# Nanobody design against a PaREP1 family protein

The target is a PaREP1 family protein from Staphylothermus, possibly a single domain of it.

Target sequence: MPKIIKNIDKIIHHLRLALGKMEVARNAYKKHKQTRGLDMLTIVSALHGIPINHAILAEIYISSSNKEIDKSIKLLSKLEKNLLKNNQALHARYRKDLLELMNLMQLARNTSSIEEKYEIISRTISELSEFRNALEKYNI

Starting nanobody, numbered sequentially along the chain: QVQLQESGGGLVQPGGSLRLSCAASGTIENMLLMGWYRQAPGKERELVASIVNVRSEKYAESVEGRFTISRDNVKNTLYLQMNSLKPEDTAMYYCRDYVSKSWGQGTQVTVSS

A model of the two together, with the target as the first chain:
Amino acid sequence: MPKIIKNIDKIIHHLRLALGKMEVARNAYKKHKQTRGLDMLTIVSALHGIPINHAILAEIYISSSNKEIDKSIKLLSKLEKNLLKNNQALHARYRKDLLELMNLMQLARNTSSIEEKYEIISRTISELSEFRNALEKYNI
Amino acid sequence: QVQLQESGGGLVQPGGSLRLSCAASGTIENMLLMGWYRQAPGKERELVASIVNVRSEKYAESVEGRFTISRDNVKNTLYLQMNSLKPEDTAMYYCRDYVSKSWGQGTQVTVSS
């Protein structure tokens, strides 16, 4: 198994976790708006002295998604450093692609809109998958 | 800051075509991800098409095969070619630059007999 492909798959895994957490955040935010904060989570939490509602739950999942995006950024940076060290020609060939992927991940990290953040993560996964396919032909 | 100005909207019969343009100006650093959104009266704004760089396009299911997003990095202009227009395509169309977080003012598209 090419090591670079394994590392790309690990990055995709964390981005898919980030995407799933954004789906949960989206659903929690919808529930909050539908009930105007008078949902069972809010009522039960208040009765137990813990004021958690679906808006707070959405923020928790957004924060958890950001942690997964941060892991993806770290892994991509490590992948680029290893590629530059071990295959300078291939790094030069794909330098723009790596920069584009990093910029997408940072854009996702710095976007607060649930819907836009979801879209950016989804697009990043798609672009990373195409990058993976391009690299498979080198058997590295 | 990036300023976005849409144009090309108008009144068209069903089956017709329109080409929307979104000219970007100001401090343009990186327009990595751009999109077209639309909002019909009484409905939520929805993403219609987006493009990463100049060639990685994505479309809403309702417009796939009929609409084409593209951009010209020399002119800093985003385009939406809309073919086979239907009455349900009637909406205000907005250009979005995700990096600068800029919206255009919108251009109206009306598809009516």

All structures and binding outcomes here are computed predictions, not measurements.

## 1. L32F/S56D/R96K

The starting nanobody is our reference, the best design so far. Its L32, in CDR1, packs against target N103 and L104. S56, in CDR2, hydrogen-bonds to target R123 and E127, and R96, in CDR3, forms a salt bridge with target E116. Is L32F/S56D/R96K predicted to improve binding, or is it a liability?

Result: It's a large predicted liability, and no reliable pose emerges. Aspartate may repel E127, but any of the three replacements could be responsible.

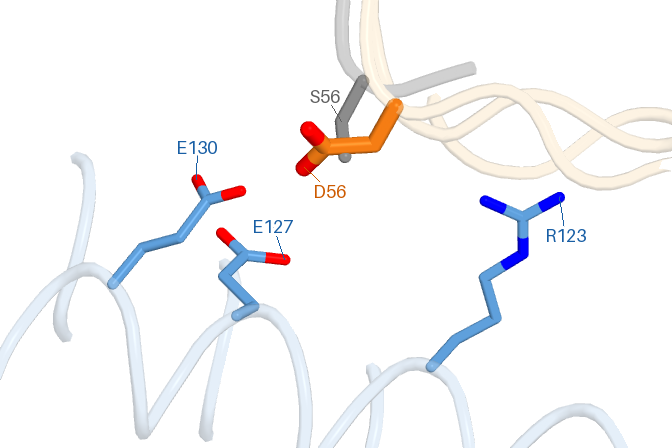
S56D beside target R123, E127 and E130, with the old side chain gray, the new one orange and target residues blue. Each close-up shows one of several predicted models, with close polar atoms joined by dashes; the text goes by what most predictions agree on, which may be fewer bonds.

## 2. N53D

N53, in CDR2, hydrogen-bonds to target E100. Might the N53D variant be expected to bind more poorly?

Result: Yes, far poorer binding is expected, with no settled placement on the target. Aspartate keeps asparagine's shape but exchanges a hydrogen-bond donor for a negative charge, which probably repels E100.

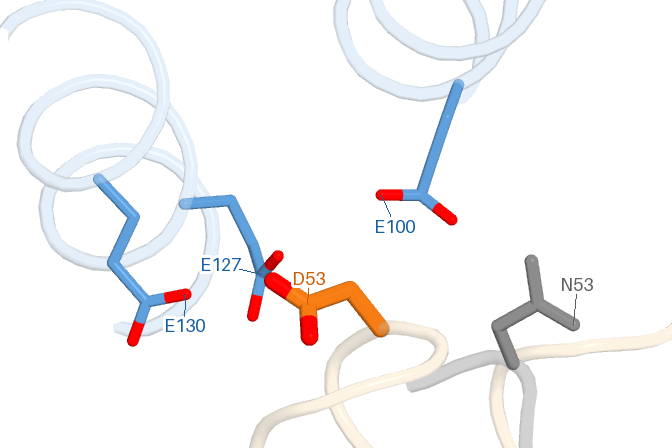
N53D laid onto the reference pose, near target E100, E127 and E130.

## 3. E57P/K101E

E57, in CDR2, only grazes target R123, while K101, in CDR3, brushes target N110 and T111. Does E57P/K101E sacrifice predicted binding strength?

Result: Yes, a great deal of it, and the pose becomes uncertain. Such faint contacts don't explain the loss. Proline might distort the backbone, or the charge reversal might suit this acidic surface poorly.

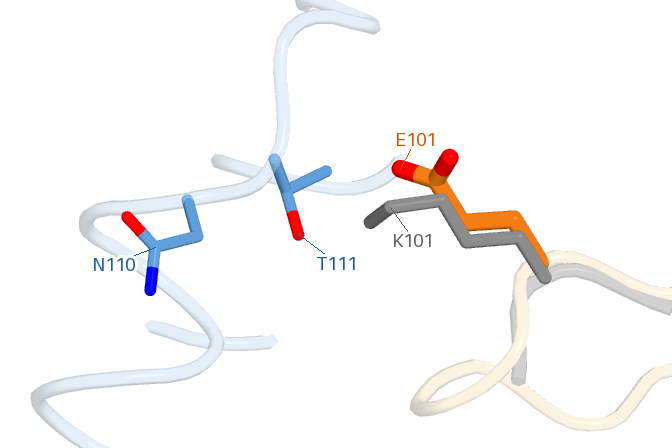
K101E laid onto the reference pose, near target N110 and T111.

## 4. K58H/Y98E

K58, in CDR2, lies against target R123, and Y98, in CDR3, rests on target E116 and I120. Should K58H/Y98E help binding or hurt it?

Result: It's predicted to hurt badly, leaving no trustworthy complex. Glutamate plausibly removes the ring's packing while adding an acid near E116, though K58H may share the blame.

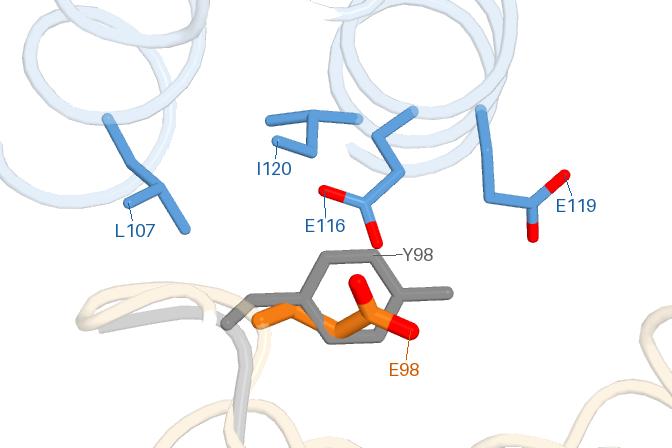
Y98E laid onto the reference pose, among target L107, E116, E119 and I120.

## 5. L32F/L33I/E57D

In CDR1, L32 contacts target N103 and L104, and L33 contacts target L107. E57 skims target R123. Would we expect L32F/L33I/E57D to bind more poorly?

Result: Yes, much poorer binding is predicted, without a dependable pose. Each replacement keeps its general chemistry, so shape may be the problem. L32F has now appeared in two unfavorable variants, but never alone.

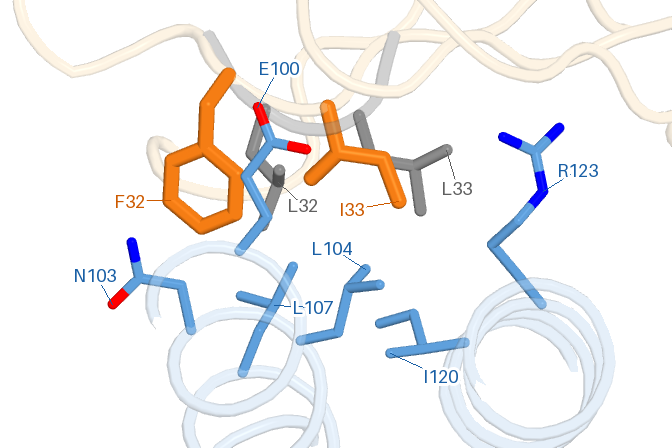
L32F/L33I with target E100, N103, L104, L107, I120 and R123.

## 6. L32R

Nanobody L32 sits against target N103 and the nonpolar L104. Does L32R give up modelled binding strength?

Result: Yes, modelled strength falls sharply, and the nanobody finds no clear position. A long, charged side chain probably substitutes poorly for leucine's compact hydrophobic packing, even with acidic target E100 nearby.

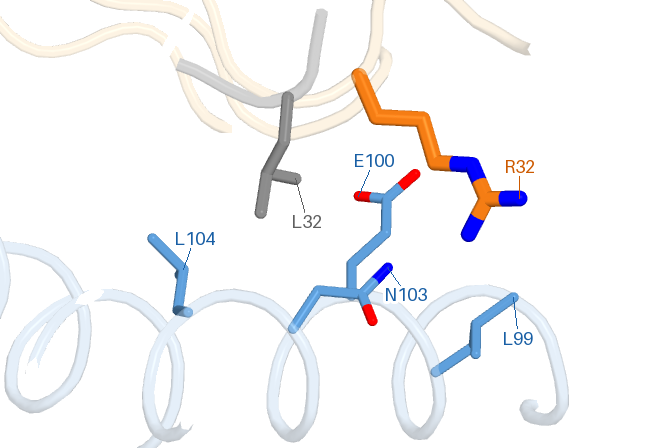
L32R beside target L99, E100, N103 and L104.

## 7. S50Y

The small S50, in CDR2, hydrogen-bonds to target R123. Is S50Y a predicted improvement or a liability?

Result: It's a severe predicted liability, with the binding geometry unresolved. Tyrosine retains a hydroxyl but carries it much farther out, on a ring that may crowd R123.

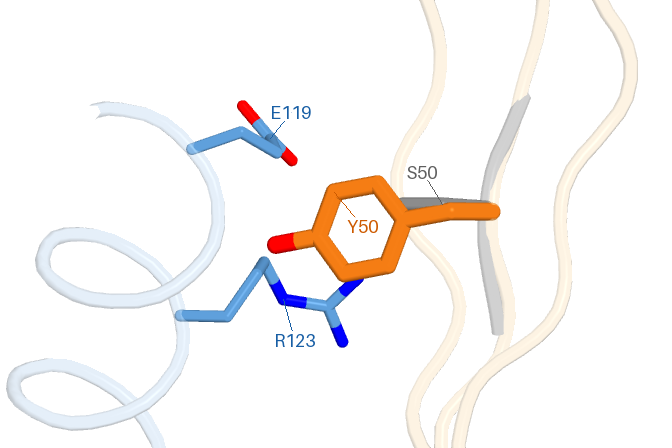
S50Y laid onto the reference pose, near target E119 and R123.

## 8. S50N/V52M/N53S

In CDR2, S50 hydrogen-bonds to target R123 and N53 to target E100. Between them, V52 packs against E100, R123 and E127. Might S50N/V52M/N53S be expected to weaken binding?

Result: Yes, far weaker binding is expected, and no convincing pose appears. Enlarging position 50 may again cause crowding, but the three effects can't be separated.

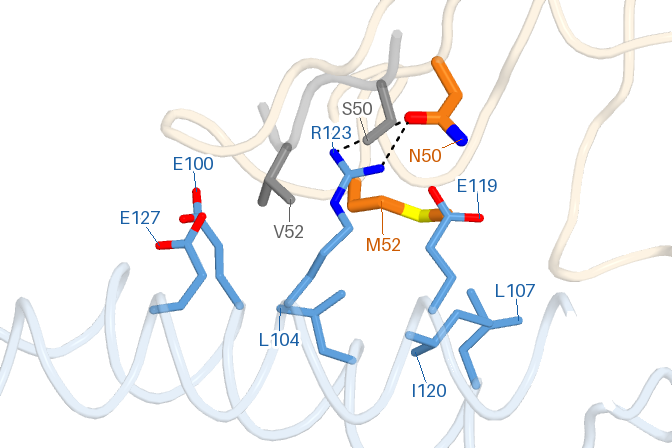
S50N/V52M among target E100, L104, L107, E119, I120, R123 and E127.

## 9. L32Y/V52G/S56L

L32 touches target N103 and L104, V52 touches target E100, R123 and E127, and S56 hydrogen-bonds to the last two. Does L32Y/V52G/S56L cost predicted binding strength?

Result: Yes, predicted strength drops, although a pose survives. Y32 packs on N103 and hydrogen-bonds to its backbone but leaves L104. G52 hardly reaches R123, and L56 keeps only its backbone bond to that residue.

Nanobody L33 gains contact with R123, but N53 loses target E100, K58 loses R123 and V99 loses target L107. The thinner CDR2 contacts probably outweigh the gains.

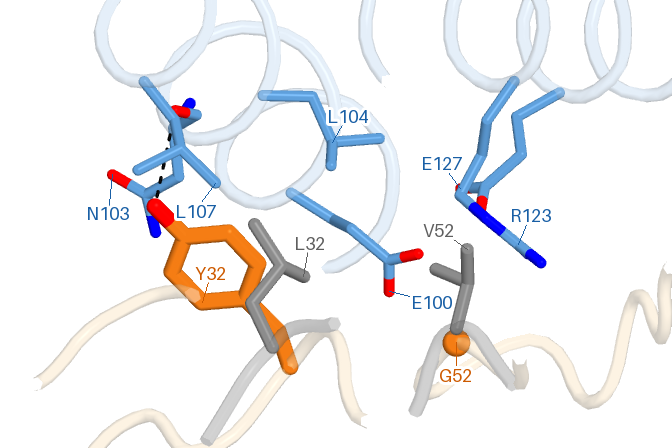
L32Y/V52G with target E100, N103, L104, L107, R123 and E127.

## 10. L33F/S56T/Y98H

L33 leans on target L107, S56 hydrogen-bonds to target R123 and E127, and Y98 covers target E116 and I120. Is L33F/S56T/Y98H expected to be an asset or a liability?

Result: It's a major predicted liability, yielding no credible arrangement. A rigid ring may fit poorly at 33, or histidine may be too polar against I120. Threonine's part is equally unknown.

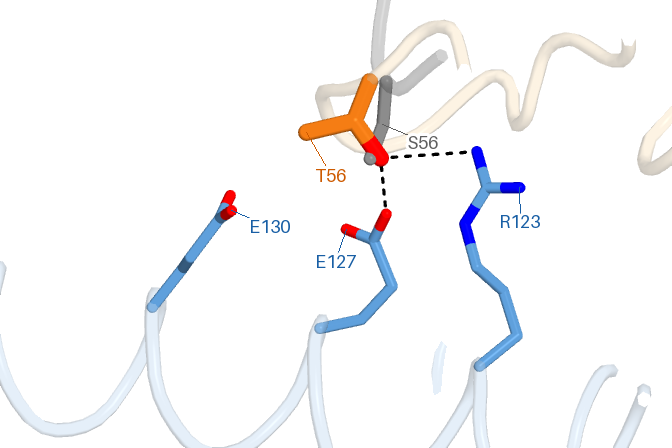
S56T beside target R123, E127 and E130.

## 11. L33M

Nanobody L33 makes a hydrophobic contact with target L107. Might the L33M variant be expected to bind more poorly?

Result: No, it's predicted to bind better and becomes the reference. M33 packs against target I120 instead, while nanobody V52 loses contact with target E127. Methionine's flexible, unbranched chain may settle where isoleucine and phenylalanine cannot, though neither was tried alone.

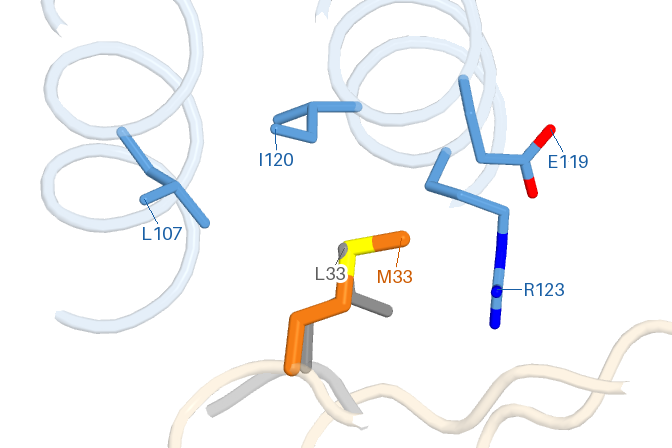
L33M among target L107, E119, I120 and R123.

## 12. R55N

In the new reference, R55 of CDR2 forms a salt bridge with target D97. Does R55N sacrifice computed binding strength?

Result: Yes, the computed loss is large, and the pose is in doubt. Shorter and neutral, asparagine cannot form that bridge, suggesting that positive charge matters near this acidic patch.

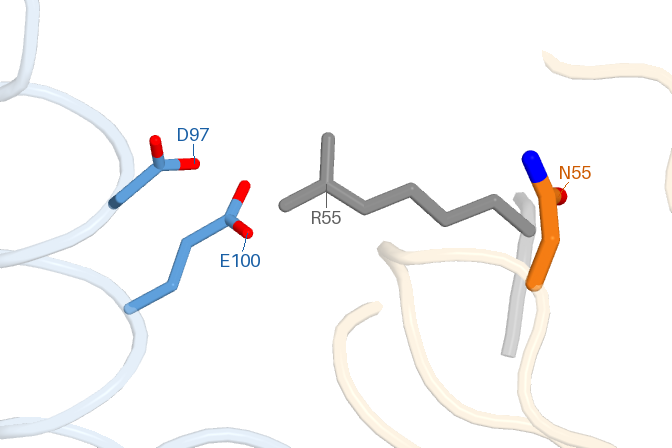
R55N near target D97 and E100.

## 13. N53T/Y98R

N53 hydrogen-bonds to target E100, and Y98 packs against target E116 and I120. Does the model treat N53T/Y98R as a gain or a liability?

Result: It's a heavy predicted liability, with no well-defined complex. Arginine could in principle pair with E116, but may replace the ring poorly against I120. N53T could also be responsible.

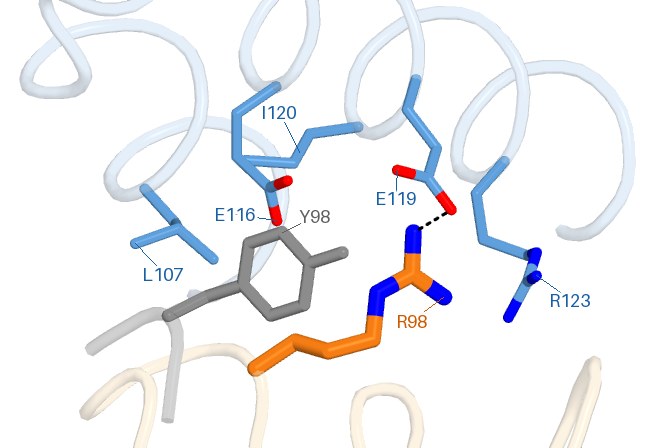
Y98R among target L107, E116, E119, I120 and R123.

## 14. E57T/Y98F

E57 makes only glancing contact with target R123, while Y98 lies on target E116 and I120. Should we expect poorer binding from E57T/Y98F?

Result: No, better binding is expected, and both replacements join the reference. T57 and F98 keep their predecessors' contacts, and nanobody S50 loses a hydrogen bond it had been making to target E119. These contacts don't explain the gain. Removing a negative charge near an acidic surface could help, as could a less polar ring.

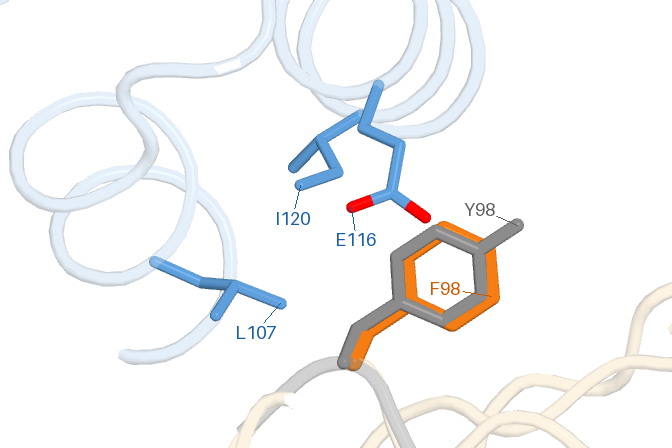
Y98F with target L107, E116 and I120.

## 15. V52L/V54S/S56R

In CDR2, V52 now packs against target E100, L104 and R123, and V54 has no lasting target contact. S56 hydrogen-bonds to target E127 and, through the backbone, to R123. Does V52L/V54S/S56R sacrifice predicted binding strength?

Result: No, predicted strength improves, and this becomes the reference. L52 extends its packing to E127, and S54 hydrogen-bonds to E100 through both backbone and side chain. R56 keeps the backbone bond and forms salt bridges with target D97, E100 and E127.

Elsewhere, nanobody L32 gains contact with target L107, M33 with R123, and K101 hydrogen-bonds to target T111. N53 loses its bond to E100, so that bond appears dispensable here, and K58 loses a salt bridge with target E119. Charge matching and fuller packing probably help, but no replacement can take sole credit.

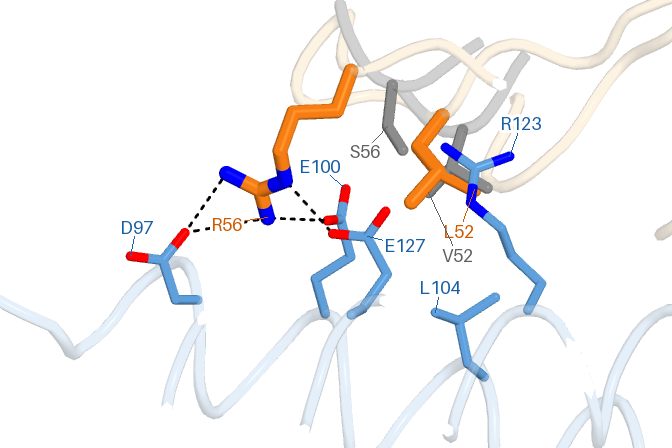
V52L/S56R among target D97, E100, L104, R123 and E127.

## 16. R56E

Nanobody R56 bridges target D97, E100 and E127 and makes a backbone hydrogen bond to R123. Is R56E predicted to improve binding, or is it a liability?

Result: It's a predicted liability, so R56 stays. E56 retains the backbone bond and packs against E127, but loses the salt bridges and sits close to the like charges of target E127 and E130. M33 also loses contact with R123.

In the framework, nanobody Y37 gains packing on target E116, and E44 forms a salt bridge with target K33, evidently without compensating. This lone replacement supports a preference for positive over negative charge at 56.

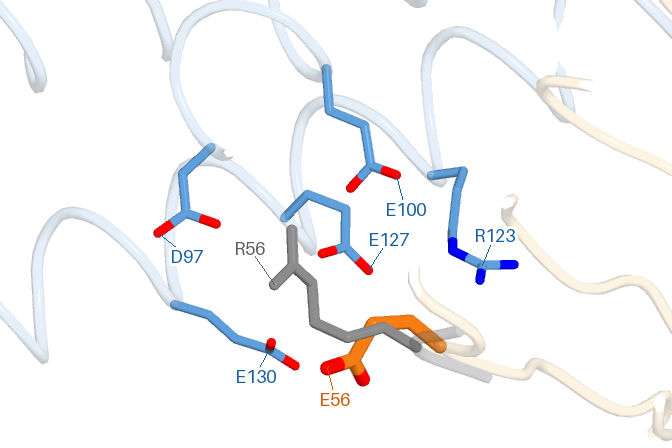
R56E near target D97, E100, R123, E127 and E130.

## The best design

The design from trial 15 carries L33M/V52L/V54S/S56R/E57T/Y98F. It is predicted to bind far better than the starting nanobody, and its interface is modelled with confidence.

Final sequence: QVQLQESGGGLVQPGGSLRLSCAASGTIENMLMMGWYRQAPGKERELVASILNSRRTKYAESVEGRFTISRDNVKNTLYLQMNSLKPEDTAMYYCRDFVSKSWGQGTQVTVSS

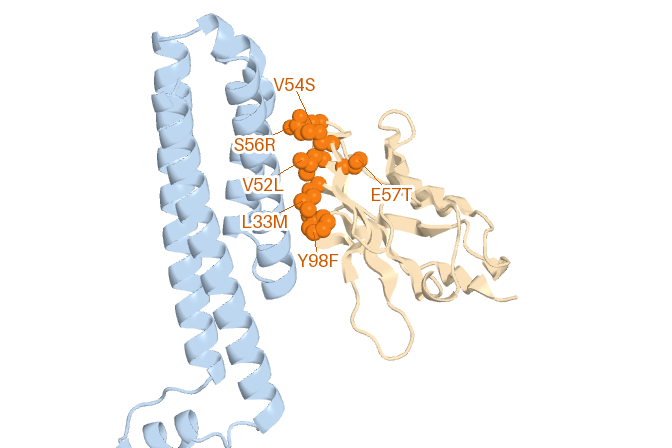
The final complex, with the target pale blue, the nanobody pale orange and side chains that differ from the start as orange spheres.

## What this target wants

The site is mostly helical, with acids surrounding a nonpolar patch and R123. The predictions favor positive charge and hydrogen-bond donors facing target D97, E100 and E127, here nanobody R56 and S54. Keeping R55 is also favored, although its D97 bridge is not among the final contacts.

Target L104, L107 and I120 suit hydrophobic partners: nanobody L32, L52, V99 and the aromatic F98. Around target R123, the predictions favor flexible M33 and a small, hydrogen-bonding S50, with K58 packed alongside. Nanobody R96 and Y37 engage target E116, L47 rests on E119, and K101 bonds to T111, though none was tested alone.

Single replacements argue against an acid at 53 or 56, arginine at 32, a bulky ring at 50 and losing the charge at 55. Combined replacements suggest, less firmly, avoiding glycine at 52 and charged or polar substitutes for the ring at 98.